Researcher: The target is an acylphosphatase from Bacillales: MEKNEVAHVIVSGRVQGVGFRYHTQFLANQLHIRGWVRNNDDGSVEVMAEGEQKAMEKFIAGLKKGPSRFAKVTDVYIEYLPNQEHFKDFRVLY

The starting antibody Fv, numbered sequentially along each chain, is: VH: QVQLVQSGAEVKKPGASVKVSCKASGYTITNYYINWVRQAPGQGLEWMGEISFGTGDTYYDEKFQGRVTMTRDTSISTAYMELSRLRSDDTAVYYCARHIDLGEIDEIYWGQGTTVTVSS VL: DIQMTQSPSFLSASVGDRVTITCRASQSVPELLAWYQQKPEKAPKRLIYKASFLDSGVPSRFSGSGSGTEFTLTISSLQPEDFATYYCQQDLLWPETFGQGTKLEIK

Computed backbone of the complex, before any changes:
Amino acid sequence: MEKNEVAHVIVSGRVQGVGFRYHTQFLANQLHIRGWVRNNDDGSVEVMAEGEQKAMEKFIAGLKKGPSRFAKVTDVYIEYLPNQEHFKDFRVLY
Amino acid sequence: QVQLVQSGAEVKKPGASVKVSCKASGYTITNYYINWVRQAPGQGLEWMGEISFGTGDTYYDEKFQGRVTMTRDTSISTAYMELSRLRSDDTAVYYCARHIDLGEIDEIYWGQGTTVTVSS
Amino acid sequence: DIQMTQSPSFLSASVGDRVTITCRASQSVPELLAWYQQKPEKAPKRLIYKASFLDSGVPSRFSGSGSGTEFTLTISSLQPEDFATYYCQQDLLWPETFGQGTKLEIK
């Protein structure tokens, strides 16, 4: 219950312009993951995620799989951070 | 168009409690978060907390922890904020606000405000 | 908690003037910064969300910019109905916090 994790995730591949950010928000909301997602200038998608350990595992698995046949995930970099953030919800940034 | 209609003004004595209601009406009844914000006379806006209308989960500003309770009744599309052990510095206008941030939609709707006066 | 500091607290200007109000966050809030307008005895009205997006029905003379810790609200040509108090707000982290407000008065 109180084992919230915070992860910084970089998703590479054909991940911009294919609805990846909005599908990520949908997935996060289903799993009660808080944080944000944005497109980076280098073509990657950047995610900050906060939530319970089990939900985080499912969330990251969903990111690796990708949201649709139009998205193609080729790499996922994950760094777990030591501190709680207290994000209020899951936001899409620009 | 969504409207948030709040309960009427209240006059209370120190030590009492107040419960303000916030009813969603109009064309949309879907609600993801209800925020409560207050404003003392001549002062700025102060965020008090929020409730997920769908799950009932709450988060309160530490300043109000132990004195505030936020609830909702999905059957009548109404959220509530109760503040206990009232003090004179709780005199304020209390607002509810419904925020939706999903997909390409980011919308916020405010209630008209409820004046609560606490005087001895 | 994230402190939001507005500058200036008071601003006197004439109709037609270009007005800029700044907001500084005590820590980064990427683009999750909103600007509100409030007139006496009225609920706040959101003008700008996510730093730079104009809310529905808001005149194009309003614009927002910035990211991270420094943000600005600009009114390109002040109108009589723009005399009000303006607040910035971050809603990235709990608790959400507002700036102290900027009162814009007629000169």
């Amino acid at each position: 219950m109180e084992k919230n994790e915070v992860a910084h995730v970089i998703v590479s591949g054909r991940v911009q312009g294919v609805g990846f950010r909005y599908h990520t928000q949908f997935l996060a909301n289903q799993l009660h993951i808080r944080g944000w997602v944005r497109n980076n200038d280098d073509g990657s998608v950047e995610v900050m995620a906060e939530g319970e350990q089990k939900a985080m595992e499912k969330f990251i698995a969903g990111l690796k799989k990708g949201p649709s046949r139009f998205a193609k995930v080729t790499d996922v970099y994950i760094e777990y951070l030591p501190n709680q953030e207290h994000f209020k919800d899951f936001r899409v940034l620009y | 168009q969504v409207q948030l209609v709040q309960s009427g003004a209240e006059v209370k004595k120190p030590g009492a409690s107040v419960k303000v209601s916030c009813k969603a009406s109009g064309y949309t009844i879907t609600n993801y978060y209800i925020n409560w914000v207050r404003q003392a006379p001549g002062q700025g806006l102060e965020w008090m907390g929020e409730i997920s209308f769908g799950t009932g989960d709450t988060y309160y500003d530490e300043k109000f922890q132990g004195r505030v309770t936020m609830t909702r009744d999905t059957s009548i599309s109404t959220a509530y904020m109760e503040l206990s052990r009232l003090r004179s510095d709780d005199t304020a206008v209390y607002y509810c606000a419904r925020h939706i941030d999903l997909g390409e939609i980011d919308e916020i709707y405010w209630g008209q405000g409820t004046t609560v006066t606490v005087s001895s | 908690d994230i402190q939001m500091t507005q500058s200036p607290s008071f601003l006197s200007a004439s109709v037609g003037d270009r007005v800029t109000i700044t907001c500084r966050a005590s820590q980064s809030v990427p683009e999750l910064l909103a600007w509100y307008q409030q007139k006496p005895e009225k609920a706040p009205k959101r003008l700008i969300y996510k730093a730079s997006f104009l809310d529905s029905g808001v005149p194009s003379r309003f614009s927002g910019s910035g990211s991270g810790t420094e943000f600005t609200l600009t009114i390109s040509s002040l109108q009589p109905e723009d005399f009000a108090t303006y607040y910035c707000q971050q809603d990235l982290l709990w608790p959400e916090t507002f700036g102290q407000g900027t009162k814009l008065e007629i000169k």

Where do they meet?

Modeller: Mainly along the target's C-terminal loop and strand, Glu85 to Tyr94, and at its helix bearing Tyr22 and Gln25. Every effect is judged from a predicted interface, so structures and outcomes alike are computed, not measured. Each variant is compared with the baseline, the best design so far.

Researcher: Does heavy-chain Tyr33Phe enhance affinity?

Modeller: No, predicted affinity is diminished. This CDR-H1 tyrosine rests against target Asp89. Without its hydroxyl, the complex has no reliable pose, so the cause is unclear.

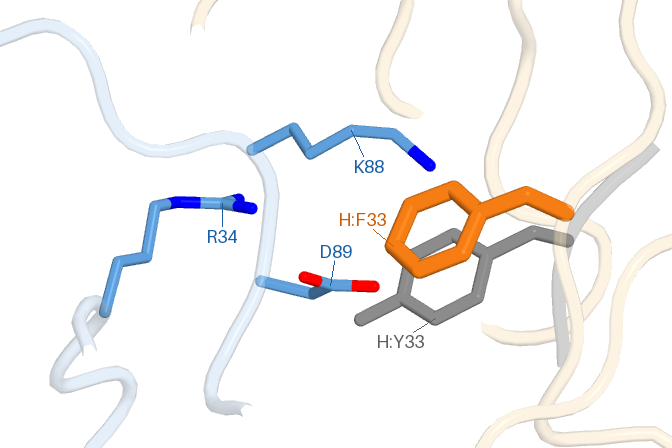
Heavy-chain Tyr33Phe, old side chain gray and new orange, with target Arg34, Lys88 and Asp89 in blue. Throughout, dashed lines are the polar contacts of just the one model drawn; only those that persist from model to model count as bonds in the text.

Researcher: Should heavy-chain Asp101Gln, Gly103Glu and Glu104Ala together bind worse?

Modeller: Yes, worse in the prediction. In the baseline's CDR-H3, Asp101 forms a salt bridge with target Arg91, the backbones of Asp101 and Gly103 hydrogen-bond to target Gln25, and Glu104 lies against target Tyr22. The variant cannot be placed confidently, and no single mutation can be blamed.

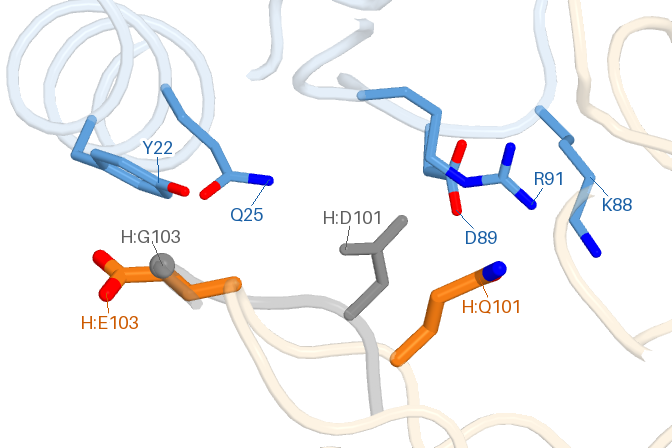
Heavy-chain Asp101Gln and Gly103Glu with target Tyr22, Gln25 and Arg91.

Researcher: Does light-chain Trp94Gly bind better or worse?

Modeller: Worse; predicted binding drops. This CDR-L3 tryptophan contacts target Arg34 and Lys88 and shares a backbone hydrogen bond with target His86. Glycine removes the side chain and may loosen the loop, though its pose is uncertain.

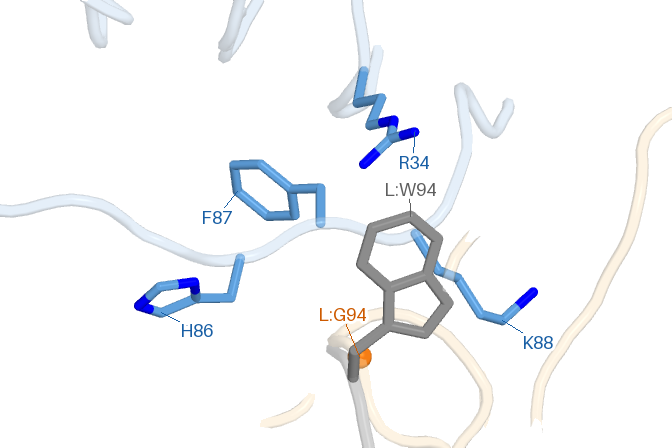
Light-chain Trp94Gly with target Arg34, His86 and Lys88.

Researcher: Explain what heavy-chain Thr28Asn and Gly103Phe with light-chain Trp94Ala do.

Modeller: They impair predicted binding. Heavy-chain Thr28 has no stable contact, phenylalanine adds bulk beside target Gln25, and alanine removes the ring against target Arg34 and Lys88. No dependable pose emerges, and the effects cannot be separated.

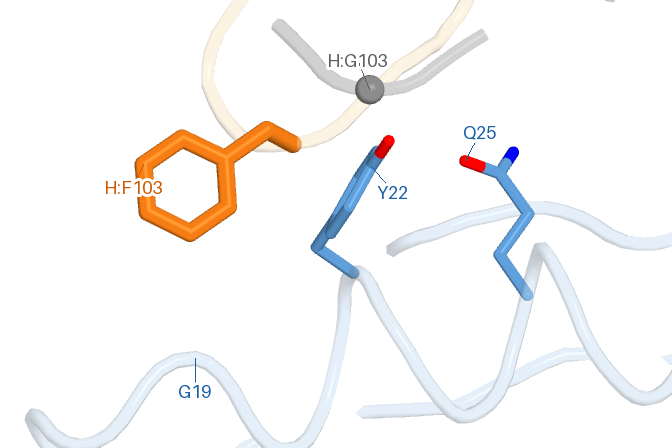
Heavy-chain Gly103Phe with target Gly19, Tyr22 and Gln25.

Researcher: Would light-chain Glu31Met, Asp91Trp and Trp94Gln loosen the hold?

Modeller: Yes, the modelled hold loosens. Light-chain Glu31 only grazes the target, but the other mutations remove an acid paired with target Arg91 and the ring against target Lys88. Either loss could matter; the new geometry is unresolved.

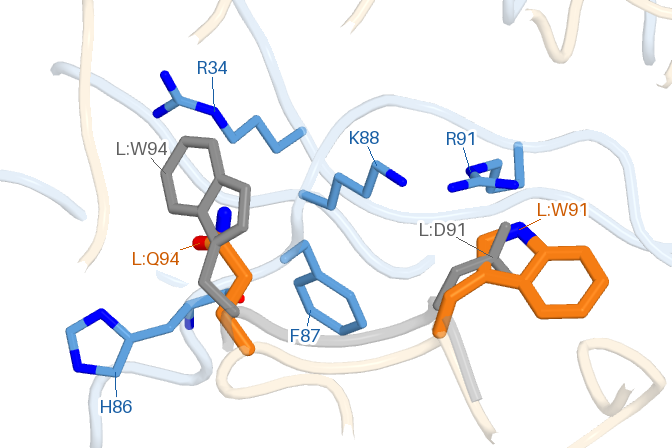
Light-chain Trp94Gln and Asp91Trp with target Arg34, Lys88 and Arg91.

Researcher: Does heavy-chain Asp101Trp enhance affinity?

Modeller: No, computed affinity is diminished. Tryptophan cannot replace the salt bridge to target Arg91 and may be too bulky beside target Gln25, though there is no trustworthy pose to confirm that.

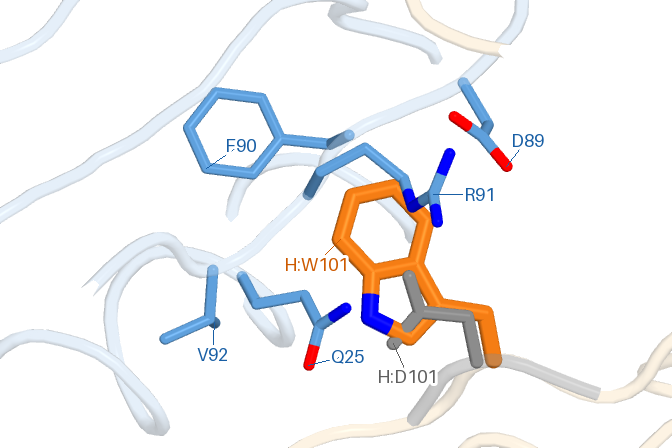
Heavy-chain Asp101Trp, laid onto the baseline's pose, with target Gln25, Asp89 and Arg91.

Researcher: Should heavy-chain Glu104Pro bind worse?

Modeller: No, it is predicted to bind better and becomes the baseline. Both residues lie against target Tyr22, so the contacts do not explain the gain. Proline may stiffen CDR-H3 and offer that aromatic ring a less polar partner.

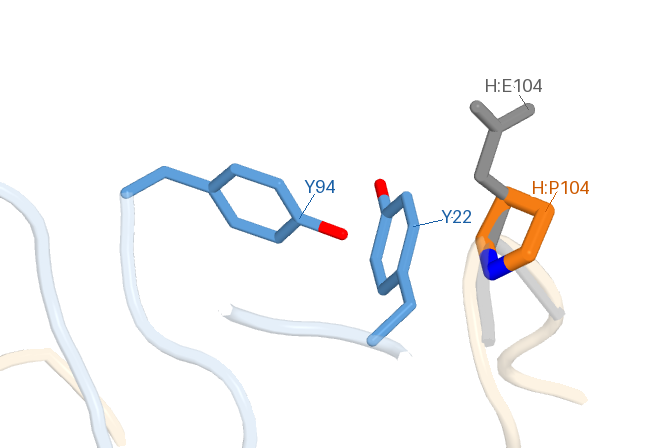
Heavy-chain Glu104Pro with target Tyr22 and Tyr94.

Researcher: Is heavy-chain Tyr33Phe with light-chain Glu31Arg and Asp91Ser better or worse?

Modeller: Far worse; predicted binding drops sharply. The first two positions only brush the target in this baseline, whereas light-chain Asp91 pairs with target Arg91. Losing that charge is a plausible cause, but it is not isolated and the pose is unsettled.

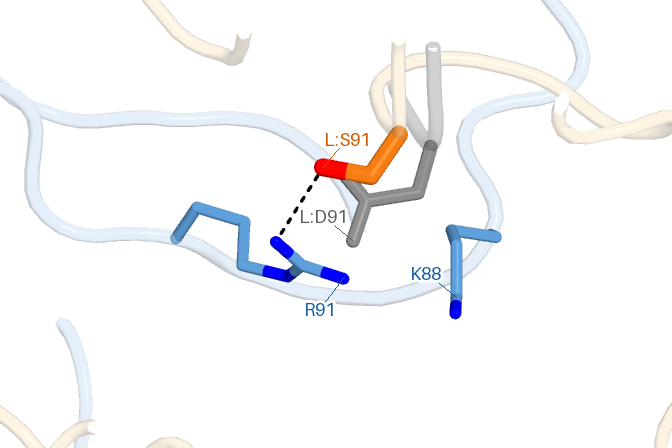
Light-chain Asp91Ser with target Lys88 and Arg91.

Researcher: Explain what light-chain Leu92Val does.

Modeller: It impairs modelled binding. This CDR-L3 position keeps its contact with target Phe87 and its backbone hydrogen bond to target Lys88, while light-chain Leu93 loses touch with target Glu85. The shorter, beta-branched valine may fit the phenyl ring less well.

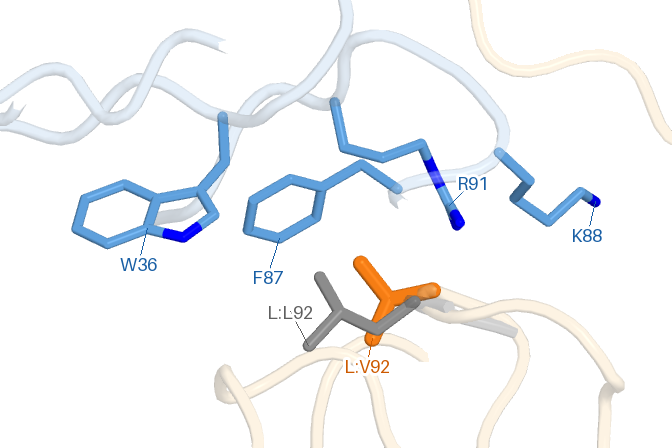
Light-chain Leu92Val with target Trp36, Phe87 and Lys88.

Researcher: Would light-chain Pro30Ile loosen the hold?

Modeller: No, the predicted hold tightens, and the mutation is kept. In CDR-L1, proline touches target Leu93; isoleucine also reaches target Trp36, probably covering this hydrophobic patch better. Light-chain Asp91 gains contact with target Lys88, although light-chain Leu93 leaves target Glu85.

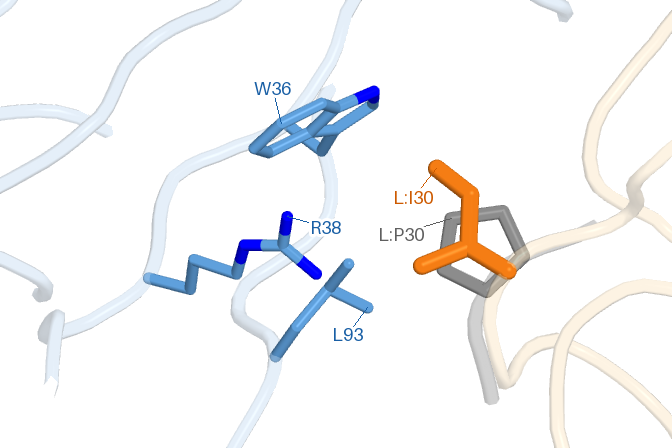
Light-chain Pro30Ile with target Trp36, Arg38 and Leu93.

Researcher: Does light-chain Glu96Arg enhance affinity?

Modeller: No, predicted affinity is greatly diminished. This CDR-L3 glutamate forms a salt bridge with target Lys88. Arginine presumably turns attraction into repulsion, and no convincing pose remains.

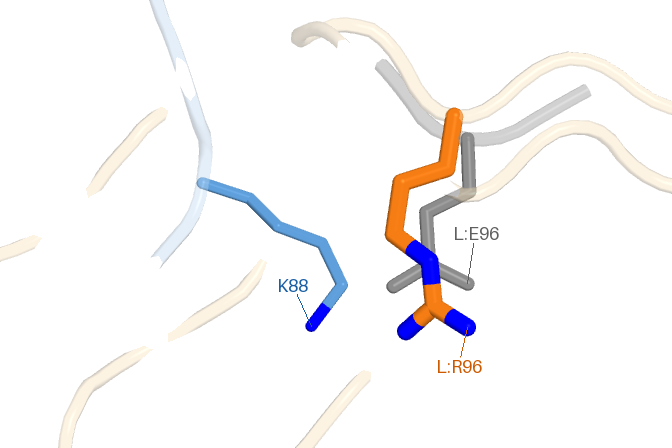
Light-chain Glu96Arg with target Lys88.

Researcher: Should light-chain Trp94Leu bind worse?

Modeller: No, it is expected to bind far better and joins the baseline. Leucine gives up target Arg34 but keeps the contact with target Lys88 and the backbone bond to target His86. Elsewhere, heavy-chain Asp101 gains a hydrogen bond to target Gln25, light-chain Glu31 engages target Leu93 and Tyr94, and heavy-chain Glu50 loses its bridge to target Lys88. Given glycine's result, a medium-sized hydrophobic group may preserve packing while letting the interface settle.

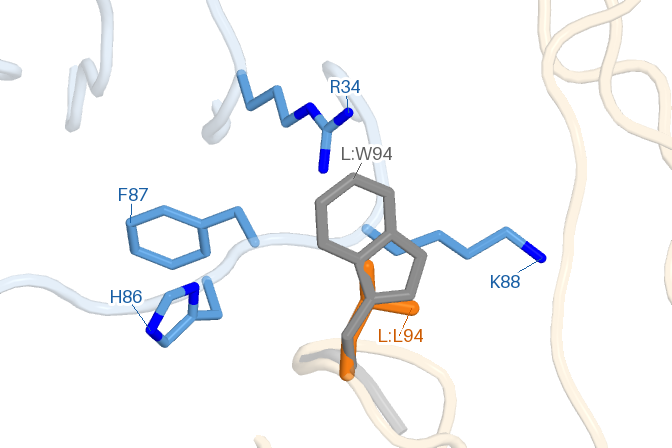
Light-chain Trp94Leu with target Arg34, His86 and Lys88.

Researcher: Are heavy-chain Tyr33Gln and Asp101Tyr with light-chain Leu93His better or worse?

Modeller: Worse; computed binding drops. Glutamine trades contact with target Asp89 for a hydrogen bond to target Lys88, and histidine adds one to the backbone of target Glu85. Tyrosine bonds to the backbone of target Val92 but loses aspartate's bonds to target Gln25 and salt bridge to target Arg91. Those losses may outweigh the additions.

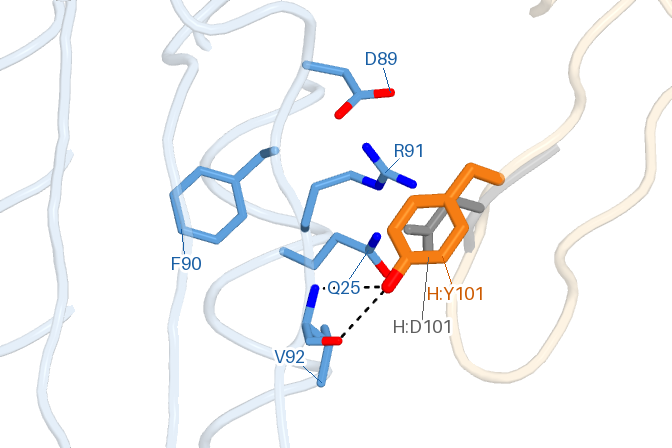
Heavy-chain Asp101Tyr with target Gln25, Arg91 and Val92.

Researcher: Explain what light-chain Asp91Ile does.

Modeller: It severely impairs predicted binding. In this baseline the aspartate bridges both target Lys88 and Arg91. Isoleucine yields no reliable pose, probably because a nonpolar side chain compensates neither charge.

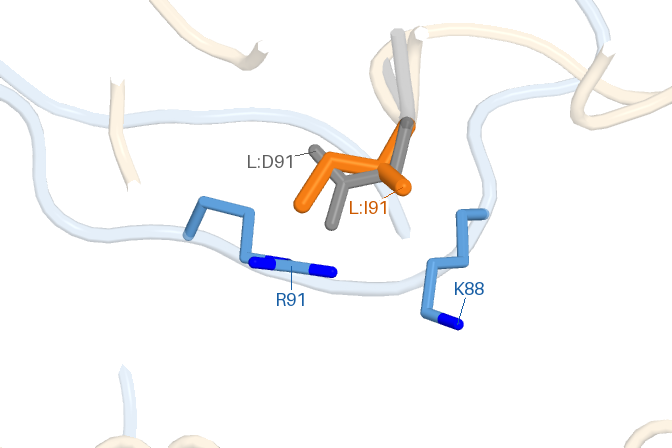
Light-chain Asp91Ile with target Lys88 and Arg91.

Researcher: Would heavy-chain Tyr33Ser, Asn35Tyr and Asp101Ser loosen the hold?

Modeller: No, the modelled hold tightens, and all three carry forward. On the heavy chain, position 33 loses contact with target Asp89, and position 35 still only skims target Lys88. Ser101 keeps the backbone bond to target Gln25, drops the side-chain one, and hydrogen-bonds to target Arg91 in place of the salt bridge. These contacts do not explain the gain, which belongs to the set.

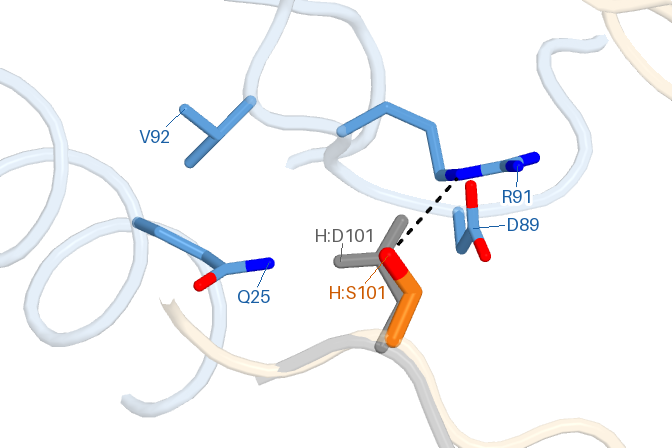
Heavy-chain Asp101Ser with target Gln25, Asp89 and Arg91.

Researcher: Do heavy-chain Tyr35Asn, Phe53Pro and His99Tyr enhance affinity?

Modeller: No, predicted affinity is comparable, so the baseline stays. Heavy-chain Asn35 gains a hydrogen bond to target Lys88, while heavy-chain Tyr99 loses histidine's bond to it but lies against it and target Arg91. Heavy-chain position 53 has no lasting contact either way. Heavy-chain Glu50 regains its bridge to target Lys88, but light-chain Asp91 loses its own, and heavy-chain Asp106 loses one to target Arg91. The changes may cancel.

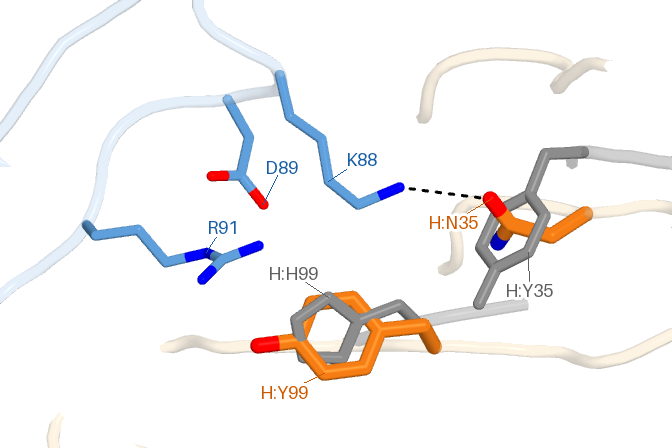
Heavy-chain His99Tyr and Tyr35Asn with target Lys88, Asp89 and Arg91.

Researcher: Which design ranks highest?

Modeller: The one with heavy-chain Tyr33Ser, Asn35Tyr, Asp101Ser and Glu104Pro plus light-chain Pro30Ile and Trp94Leu, predicted to bind far better than the start: VH: QVQLVQSGAEVKKPGASVKVSCKASGYTITNYSIYWVRQAPGQGLEWMGEISFGTGDTYYDEKFQGRVTMTRDTSISTAYMELSRLRSDDTAVYYCARHISLGPIDEIYWGQGTTVTVSS VL: DIQMTQSPSFLSASVGDRVTITCRASQSVIELLAWYQQKPEKAPKRLIYKASFLDSGVPSRFSGSGSGTEFTLTISSLQPEDFATYYCQQDLLLPETFGQGTKLEIK

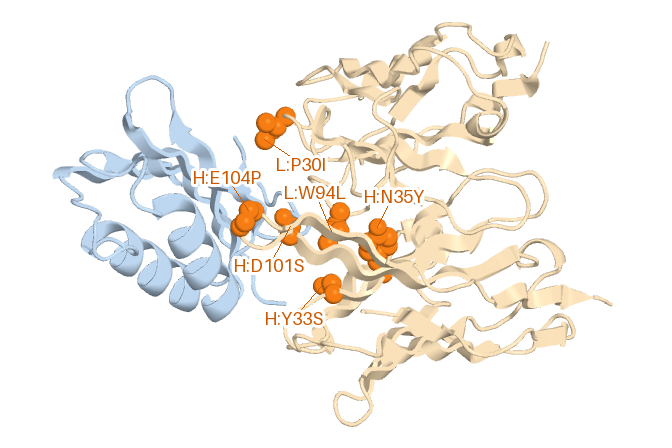
The final complex, target pale blue and binder pale orange, with side chains that differ from the start as orange spheres.

Researcher: What does this target want from a binder?

Modeller: The predictions favor acids at light-chain 91 and 96 facing the target's basic pair, Lys88 and Arg91, supported by heavy-chain His99 and Asp106. Around them, they favor aliphatic light-chain residues: Ile30 on target Trp36 and Leu93, Leu92 on target Phe87, and Leu94 on target Lys88, with both binder leucines making backbone hydrogen bonds. On the heavy chain, they favor Pro104 against target Tyr22 and a small polar residue at 101 that keeps its backbone bond to target Gln25.

They disfavor large aromatics at heavy-chain 101, valine at light-chain 92 and glycine at light-chain 94. Above all, they argue against removing or reversing the light chain's negative charges beside target Lys88 and Arg91.